# An antibody Fv against a DUF2093 domain-containing protein

Target, a DUF2093 domain-containing protein from Alphaproteobacteria: MTSVPSPATLHYGDGEFAVLKPGPFVLCAVSGRPIPLEILRYWSVEHQEPYFSPAEALSRMVDQ

Starting Fv: VH: EVQLQQSGAELVRAGSSVKMSCKASGYTFTDFIMNWVKQRPGQGLEWIGYINPYDGSAKYNEKFKGKTTLTVDKSSSTAYMQLRSLTSEDSAVYFCARMVYEDFATFLDYWGQGTTLTVSS VL: DISMTQGTSSLSARLGDRVTISCRASQDIDGFLNWYQQKPDGTVSLLIYYASNLASGVPSRFSGSGSGTDYSLTISTLEQEDIATYFCQQQLDIPYTFGGGTKLEIK

Backbone model:
């Protein structure tokens, strides 16, 4: 099996996400840091984007 | 073998726009984020932004928002960068570079040969 | 923005010398530091990722080290083909940023 990992594409819902395209990670919308799916906990349903940590999620809210 | 073939050198007038290309081969184009980097003589490298070729979503360095638009054409495995309202400050070599994820880090493993843009007044 | 400083913009050394190029980040980047080589013809290639991992196909005379804010690239035995400009880059936070480069010459 080739194992060059590619980013996932997700649909973000309230309390959960659905996998549209498989992959081991997504990129934080604020910092560009890779977030392994197994530790992904923070996202915006409205913006359909993930965040690495609460700090990045808060930063997004303030920048609006 | 992975290759990123960029379009040829451009000589354009100030105030106009230019669109340059980066054609990928040797890998699945939609599986890797594409980055763009600017190099002015004596000023080193500046990251412009990246685009996910799967869904076309892009992130930009704030310095280049309004100046730059990143797009892709999946059918030709080609990434594009458009620069608008050109000034002499835009004269530079522009690189595309493929982003890879490994060990919880990302890096730019393959770079195109660069496209030289010269903006004349 | 995280700024990256390479304290030496130009460095001359003899063939066979051990050469160390330094890079400092304006804040802790937790090892998310890459090194790139740009040859005189303009060709750019990856040398080191995540501070210390050697990229595929890169000669073992290259190594990277450091943590926190301070990082370095070492060439154990300088060869003619190592004439190039070396850039560090943080890839912790966007905008990703590069050091100013260190041009290495053979004297």
């Amino acid at each position: 099996m080739t194992s060059v990992p590619s980013p996932a594409t997700l649909h973000y819902g309230d309390g959960e996400f659905a996998v549209l395209k498989p992959g081991p990670f997504v990129l934080c919308a604020v910092s560009g840091r890779p977030i392994p799916l197994e530790i992904l906990r923070y996202w915006s349903v409205e913006h359909q984007e993930p965040y690495f940590s609460p700090a990045e999620a808060l930063s997004r809210m303030v920048d609006q | 073998e992975v290759q990123l073939q960029q379009s040829g050198a451009e000589l354009v007038r100030a105030g106009s726009s230019v669109k340059m290309s980066c054609k990928a081969s040797g890998y699945t184009f939609t599986d890797f984020i594409m980055n763009w980097v600017k190099q002015r003589p004596g000023q080193g490298l500046e990251w412009i932004g990246y685009i996910n070729p799967y869904d076309g979503s892009a992130k930009y360095n704030e310095k280049f928002k309004g100046k730059t638009t990143l797009t892709v054409d999946k059918s030709s495995s080609t990434a594009y960068m458009q620069l608008r309202s050109l000034t002499s400050e835009d004269s530079a070599v522009y690189f595309c570079a493929r982003m890879v994820y490994e060990d919880f880090a990302t890096f730019l493993d393959y770079w195109g040969q660069g496209t030289t843009l010269t903006v004349s007044s | 923005d995280i700024s990256m400083t390479q304290g030496t913009s130009s460095l001359s050394a003899r063939l066979g010398d051990r050469v160390t190029i330094s890079c400092r980040a304006s804040q802790d980047i937790d090892g998310f530091l890459n090194w790139y080589q740009q040859k005189p013809d303009g060709t750019v290639s990856l040398l080191i990722y995540y501070a210390s991992n050697l990229a595929s196909g890169v000669p073992s005379r290259f190594s990277g080290s450091g943590s926190g804010t301070d990082y370095s690239l070492t060439i154990s035995t300088l060869e003619q083909e190592d004439i190039a400009t070396y850039f560090c880059q943080q890839q912790l936070d966007i905008p990703y940023t590069f050091g100013g480069g260190t041009k290495l010459e053979i004297k």

Antibody residues carry the prefix H: (heavy) or L: (light) and are numbered sequentially along each chain; unprefixed residues belong to the target. All structures and binding effects are model predictions, and experiments might show otherwise.

The site combines a proline-rich N-terminal loop (Val4 to Pro7), strand residues including Lys21, Phe25, Leu27 and Pro34, and a loop from Ala29 to Ser31. The heavy chain covers most of it, while CDR-L3 lies along Val30 to Arg33. The starting Fv is the first lead.

## The CDR3 loops and CDR-H1

Trial 1 combines H:Y101R, H:A105S and L:Y96R. H:Tyr101 rests against Pro5, Phe25 and Pro34, H:Ala105 grazes Pro34, and L:Tyr96 hydrogen-bonds to the Gly32 backbone. Predicted affinity is severely compromised. No reliable pose emerges, but arginine plausibly makes a poor substitute for a ring among nonpolar residues.

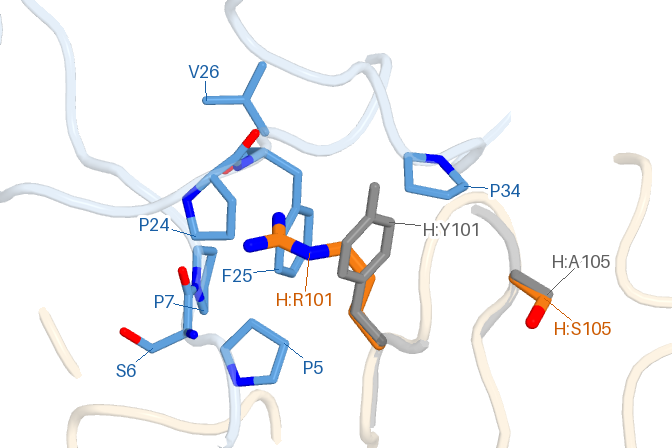
H:Y101R and H:A105S overlaid on the earlier pose near Pro5, Phe25 and Pro34, with old side chains gray, new ones orange and target residues blue. Only one of the repeated predictions is pictured each time, with dashes for its possible hydrogen bonds; the discussion ignores those that don't recur across predictions.

Trial 2 pairs H:F32W with L:I94H. H:Phe32 touches Val4, while L:Ile94 contacts Val30 and Ser31 and shares a backbone hydrogen bond with Ser31. Grafting these mutations onto the current lead loosens its predicted grip. The binding mode becomes uncertain; histidine may be too polar for Val30, or tryptophan too bulky.

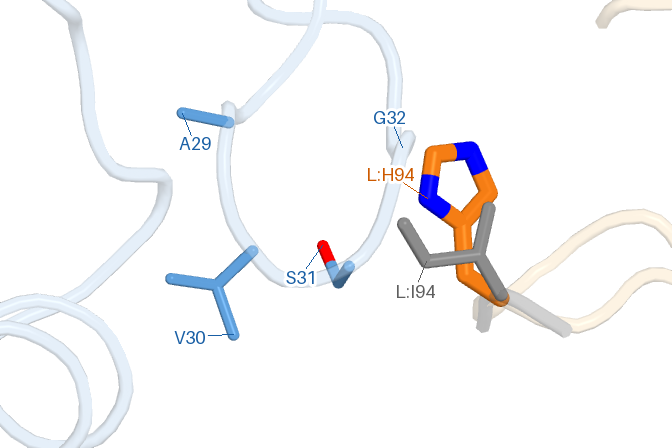
L:I94H beside target Val30, Ser31 and Gly32.

Trial 3 introduces H:I33T and H:A105L. H:Ile33 spans Pro7 and Leu27, and H:Ala105 sits at the edge of Pro34. The resulting sequence is predicted to bind far more loosely. It cannot be placed confidently, so lost hydrophobic surface at H:33 and crowding at H:105 remain conjectures.

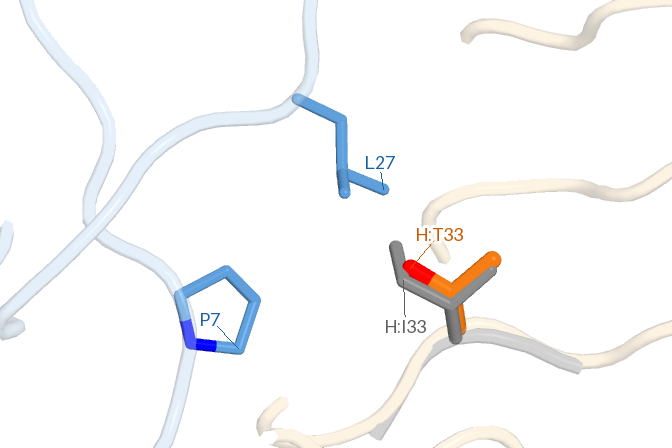
H:I33T with target Pro7 and Leu27.

## CDR-H2, Lys21 and neighboring contacts

Trial 4 makes H:Y54E, H:S57T and L:D93E. H:Tyr54 lies against Thr9 and Lys21, H:Ser57 has no persistent contact, and L:Asp93 sits near the like-charged Glu56. Predicted affinity is greatly improved, and this variant becomes the current lead. H:Glu54 forms a salt bridge with Lys21, L:Glu93 settles against Ser31, and H:Thr57 makes no stable contact. The new charge pair and relief of repulsion probably help, though neither is tested alone.

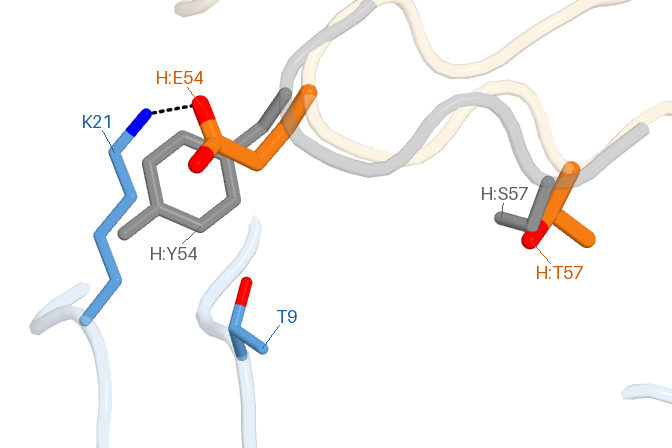
H:Y54E and H:S57T, shown with target Thr9 and Lys21.

Trial 5 combines H:Y50L, H:Y101D and H:F104H. In the current lead, H:Tyr50 covers Leu27, H:Tyr101 meets Pro24, Phe25 and Pro34, and H:Phe104 touches Pro36. Adding these mutations sharply loosens the modelled grip. No dependable pose results. The loss of large rings, together with a carboxylate facing nonpolar residues, is a likely cause.

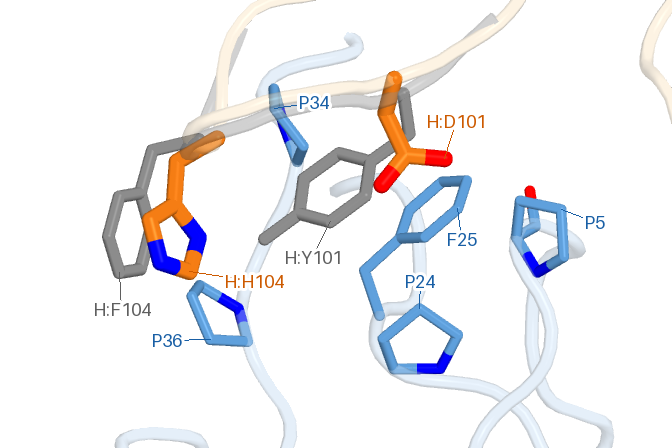
H:F104H and H:Y101D overlaid on the earlier pose near Phe25, Pro34 and Pro36.

Trial 6 tests H:D31E, L:E93S and L:I94N. H:Asp31 touches Ser6 and pairs with Lys21, L:Glu93 touches Ser31, and L:Ile94 covers Val30 and Ser31. This sequence is expected to bind much more loosely. H:Glu31 contacts Val4 and Ser6 but loses the salt bridge, suggesting that reach matters as well as charge. L:Ser93 and L:Asn94 both stay on Ser31, and the backbone hydrogen bond survives, but the Val30 contact disappears.

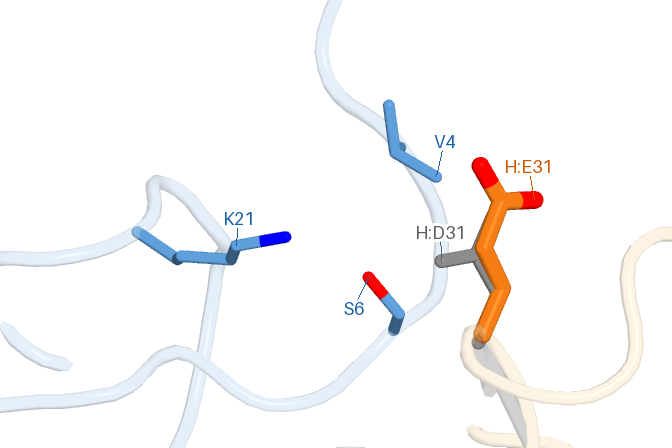
H:D31E with target Val4, Ser6 and Lys21.

Trial 7 pairs H:F32A with H:I33R. H:Phe32 has no lasting contact in the current lead, whereas H:Ile33 still spans Pro7 and Leu27. Computed affinity is strongly compromised. H:Ala32 remains unengaged, H:Arg33 keeps Leu27 but leaves Pro7, and H:Glu54 no longer packs against Lys21. A long, charged side chain may disturb both this nonpolar patch and its neighbors.

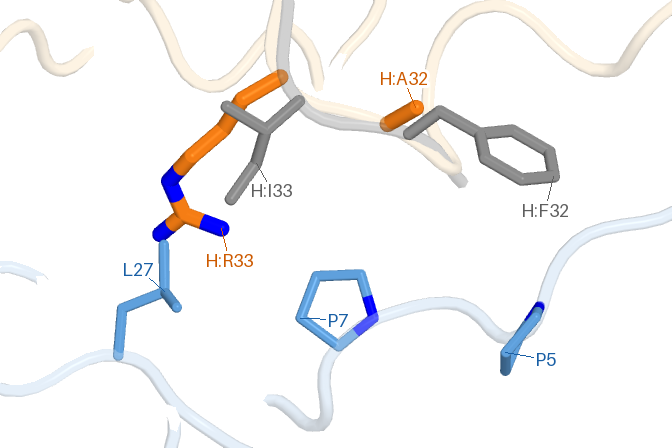
H:I33R and H:F32A near target Pro5, Pro7 and Leu27.

## The surface around Leu27 and Arg33

Trial 8 introduces H:M99L, H:E102V and L:F32Y. H:Met99 brushes Leu27, H:Glu102 has no consistent target partner, and L:Phe32 grazes Arg33. Grafting them onto the current lead weakens its predicted hold. H:Leu99 and H:Val102 make no sustained contact, and L:Tyr32 still only grazes Arg33. These small differences do not clearly explain the result.

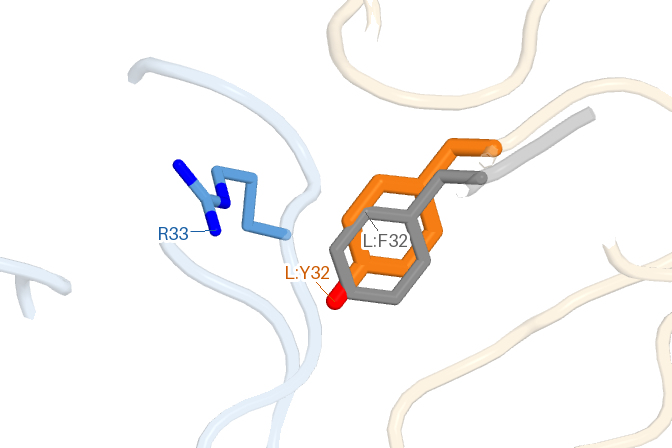
L:F32Y beside target Arg33.

Trial 9 makes H:Y50T, H:M99V and H:Y101F. H:Tyr50 and, marginally, H:Met99 touch Leu27, while H:Tyr101 contacts Pro24, Phe25 and Pro34. The variant is predicted to bind far less tightly. Its pose is unresolved, but the shorter side chains may leave Leu27 uncovered, and the missing H:101 hydroxyl could also matter.

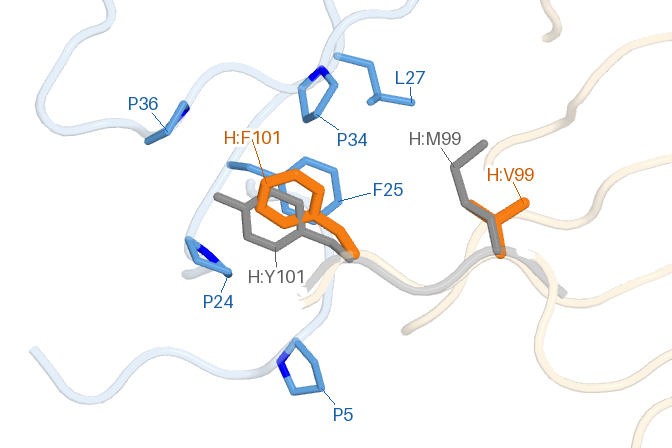
H:Y101F and H:M99V overlaid on the earlier pose near Phe25, Leu27 and Pro34.

Trial 10 combines H:I33P, at the contact with Pro7 and Leu27, and L:L92Y, where leucine lies against Arg33. Predicted affinity falls steeply. L:Tyr92 keeps that packing and adds a hydrogen bond to Arg33, but H:Pro33 retains only Pro7, and L:Glu93 loses Ser31. The added bond apparently cannot offset the lost packing or possible backbone strain from proline.

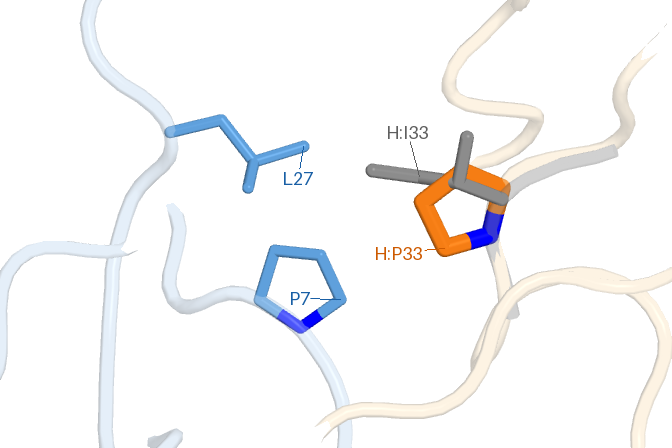
H:I33P with target Pro7 and Leu27.

Trial 11 pairs H:Y50R with H:Y101F, replacing the tyrosine over Leu27 and the one against Pro24, Phe25 and Pro34. Together they greatly loosen the computed grip. No trustworthy pose is obtained. Arginine probably suits Leu27 poorly, although H:Y101F cannot be cleared, since both of its appearances accompany the loss of H:Tyr50.

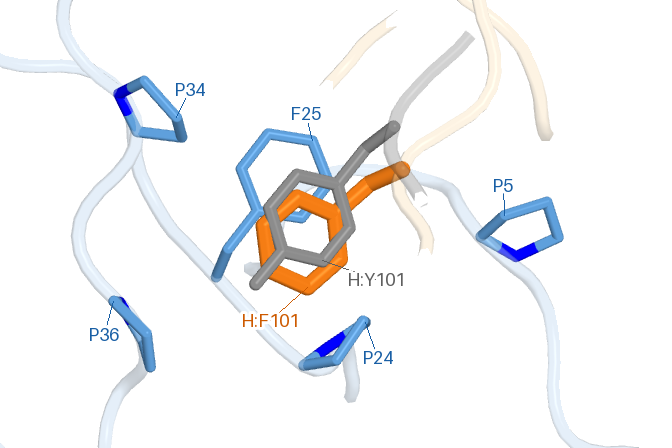
H:Y101F near target Pro24, Phe25 and Pro34.

## CDR-L3 at Val30 and the tip of CDR-H3

Trial 12 tests H:F104W and L:I94L. H:Phe104 touches Pro36, and L:Ile94 covers Val30 and Ser31. The sequence containing them is predicted to bind more loosely. H:Trp104 retains Pro36, while L:Leu94 keeps its packing and backbone bond with Ser31 but trades Val30 for Gly32. As with asparagine, losing Val30 may be the cost.

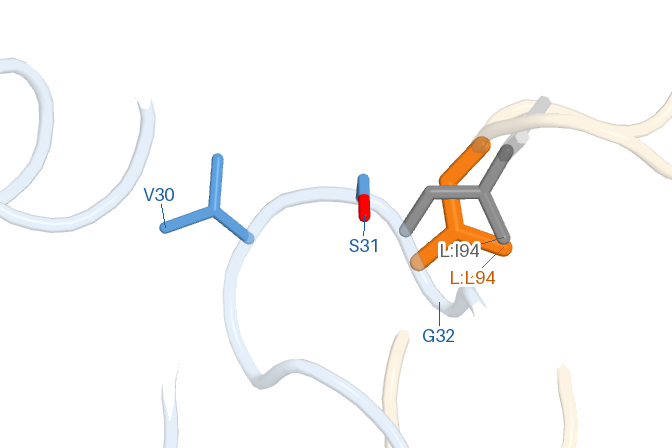
L:I94L with target Val30, Ser31 and Gly32.

Trial 13 introduces H:F104V, L:F32H and L:I94F. The original residues respectively touch Pro36, graze Arg33, and cover Val30 and Ser31. Predicted affinity is improved, and the variant becomes the current lead. L:Phe94 spans Val30, Ser31 and Gly32 with the backbone bond intact, while H:Val104 and L:His32 skim Pro34. L:Glu93 gains a salt bridge with Arg33, and H:Met99 engages Leu27 as H:Ile33 leaves it; H:Thr106 loses Pro34. Broader coverage by L:Phe94 and the new charge pair are plausible contributors, but no mutation is isolated.

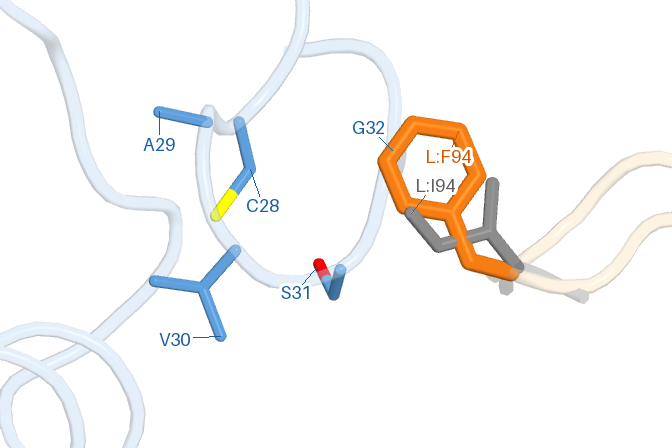
L:I94F beside the target segment from Cys28 to Gly32.

Trial 14 makes H:V100T, H:Y101R and L:E93G. H:Val100 touches Pro5. H:Tyr101 shares a backbone hydrogen bond with Pro5 and contacts Pro24, Phe25 and Pro34, while L:Glu93 touches Ser31 and pairs with Arg33. Grafting these onto the current lead drastically loosens its predicted grip. The pose is uncertain, but removing both the ring and the salt bridge is a likely explanation.

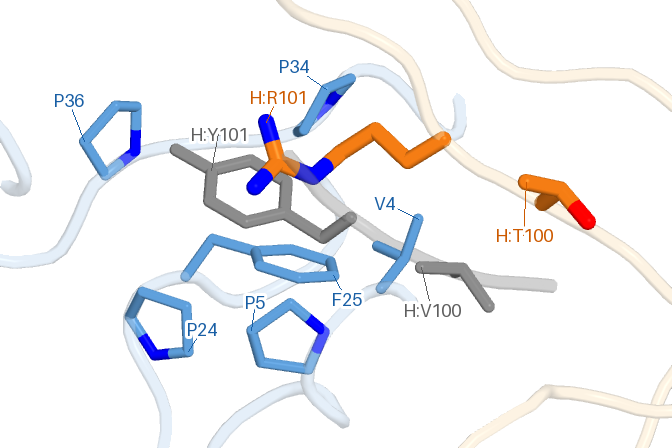
H:Y101R and H:V100T near target Pro5, Phe25 and Pro34.

Trial 15 pairs H:V100T, at the Pro5 contact, with H:D103E, where aspartate has no regular target partner. This sequence is predicted to bind more tightly and becomes the current lead. H:Thr100 only brushes Pro5, H:Glu103 remains unengaged, and H:Tyr101 loses Pro34, so the contacts do not explain the gain. The result does suggest that H:V100T was not the main liability in trial 14.

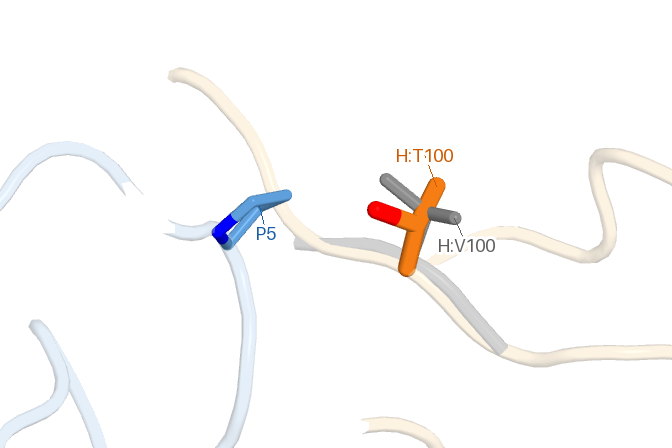
H:V100T beside target Pro5.

## The assembled interface

The best design overall comes from trial 15. It carries H:Y54E, H:S57T, H:V100T, H:D103E, H:F104V, L:F32H, L:D93E and L:I94F, with a confidently modelled interface and far better predicted binding than the starting Fv.

Final Fv: VH: EVQLQQSGAELVRAGSSVKMSCKASGYTFTDFIMNWVKQRPGQGLEWIGYINPEDGTAKYNEKFKGKTTLTVDKSSSTAYMQLRSLTSEDSAVYFCARMTYEEVATFLDYWGQGTTLTVSS VL: DISMTQGTSSLSARLGDRVTISCRASQDIDGHLNWYQQKPDGTVSLLIYYASNLASGVPSRFSGSGSGTDYSLTISTLEQEDIATYFCQQQLEFPYTFGGGTKLEIK

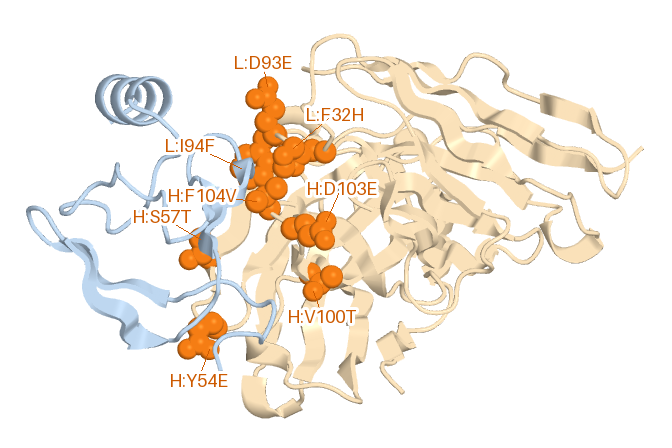
The final complex, with the target pale blue, the binder pale orange and side chains that differ from the start as orange spheres.

The predictions favor acidic partners for the target's basic residues: H:Asp31 and H:Glu54 at Lys21, and L:Glu93 at Arg33. Between these, they favor aromatic or hydrophobic side chains, with H:Ile33 on Pro7, H:Tyr50 and H:Met99 on Leu27, and H:Tyr101 on Pro24 and Phe25. At L:94, the preferred residue is a phenylalanine that covers Val30 through Gly32 while keeping the backbone bond to Ser31. H:Lys59 and L:Tyr96 supply hydrogen bonds to the backbone of Ala29 and Gly32, whereas H:104 needs no large ring in this setting.

The predictions argue against charged or small replacements at H:33, H:50 and H:101, lengthening H:Asp31, and L:94 side chains that leave Val30 exposed. Because every trial changes several residues, these preferences are inferences from combinations.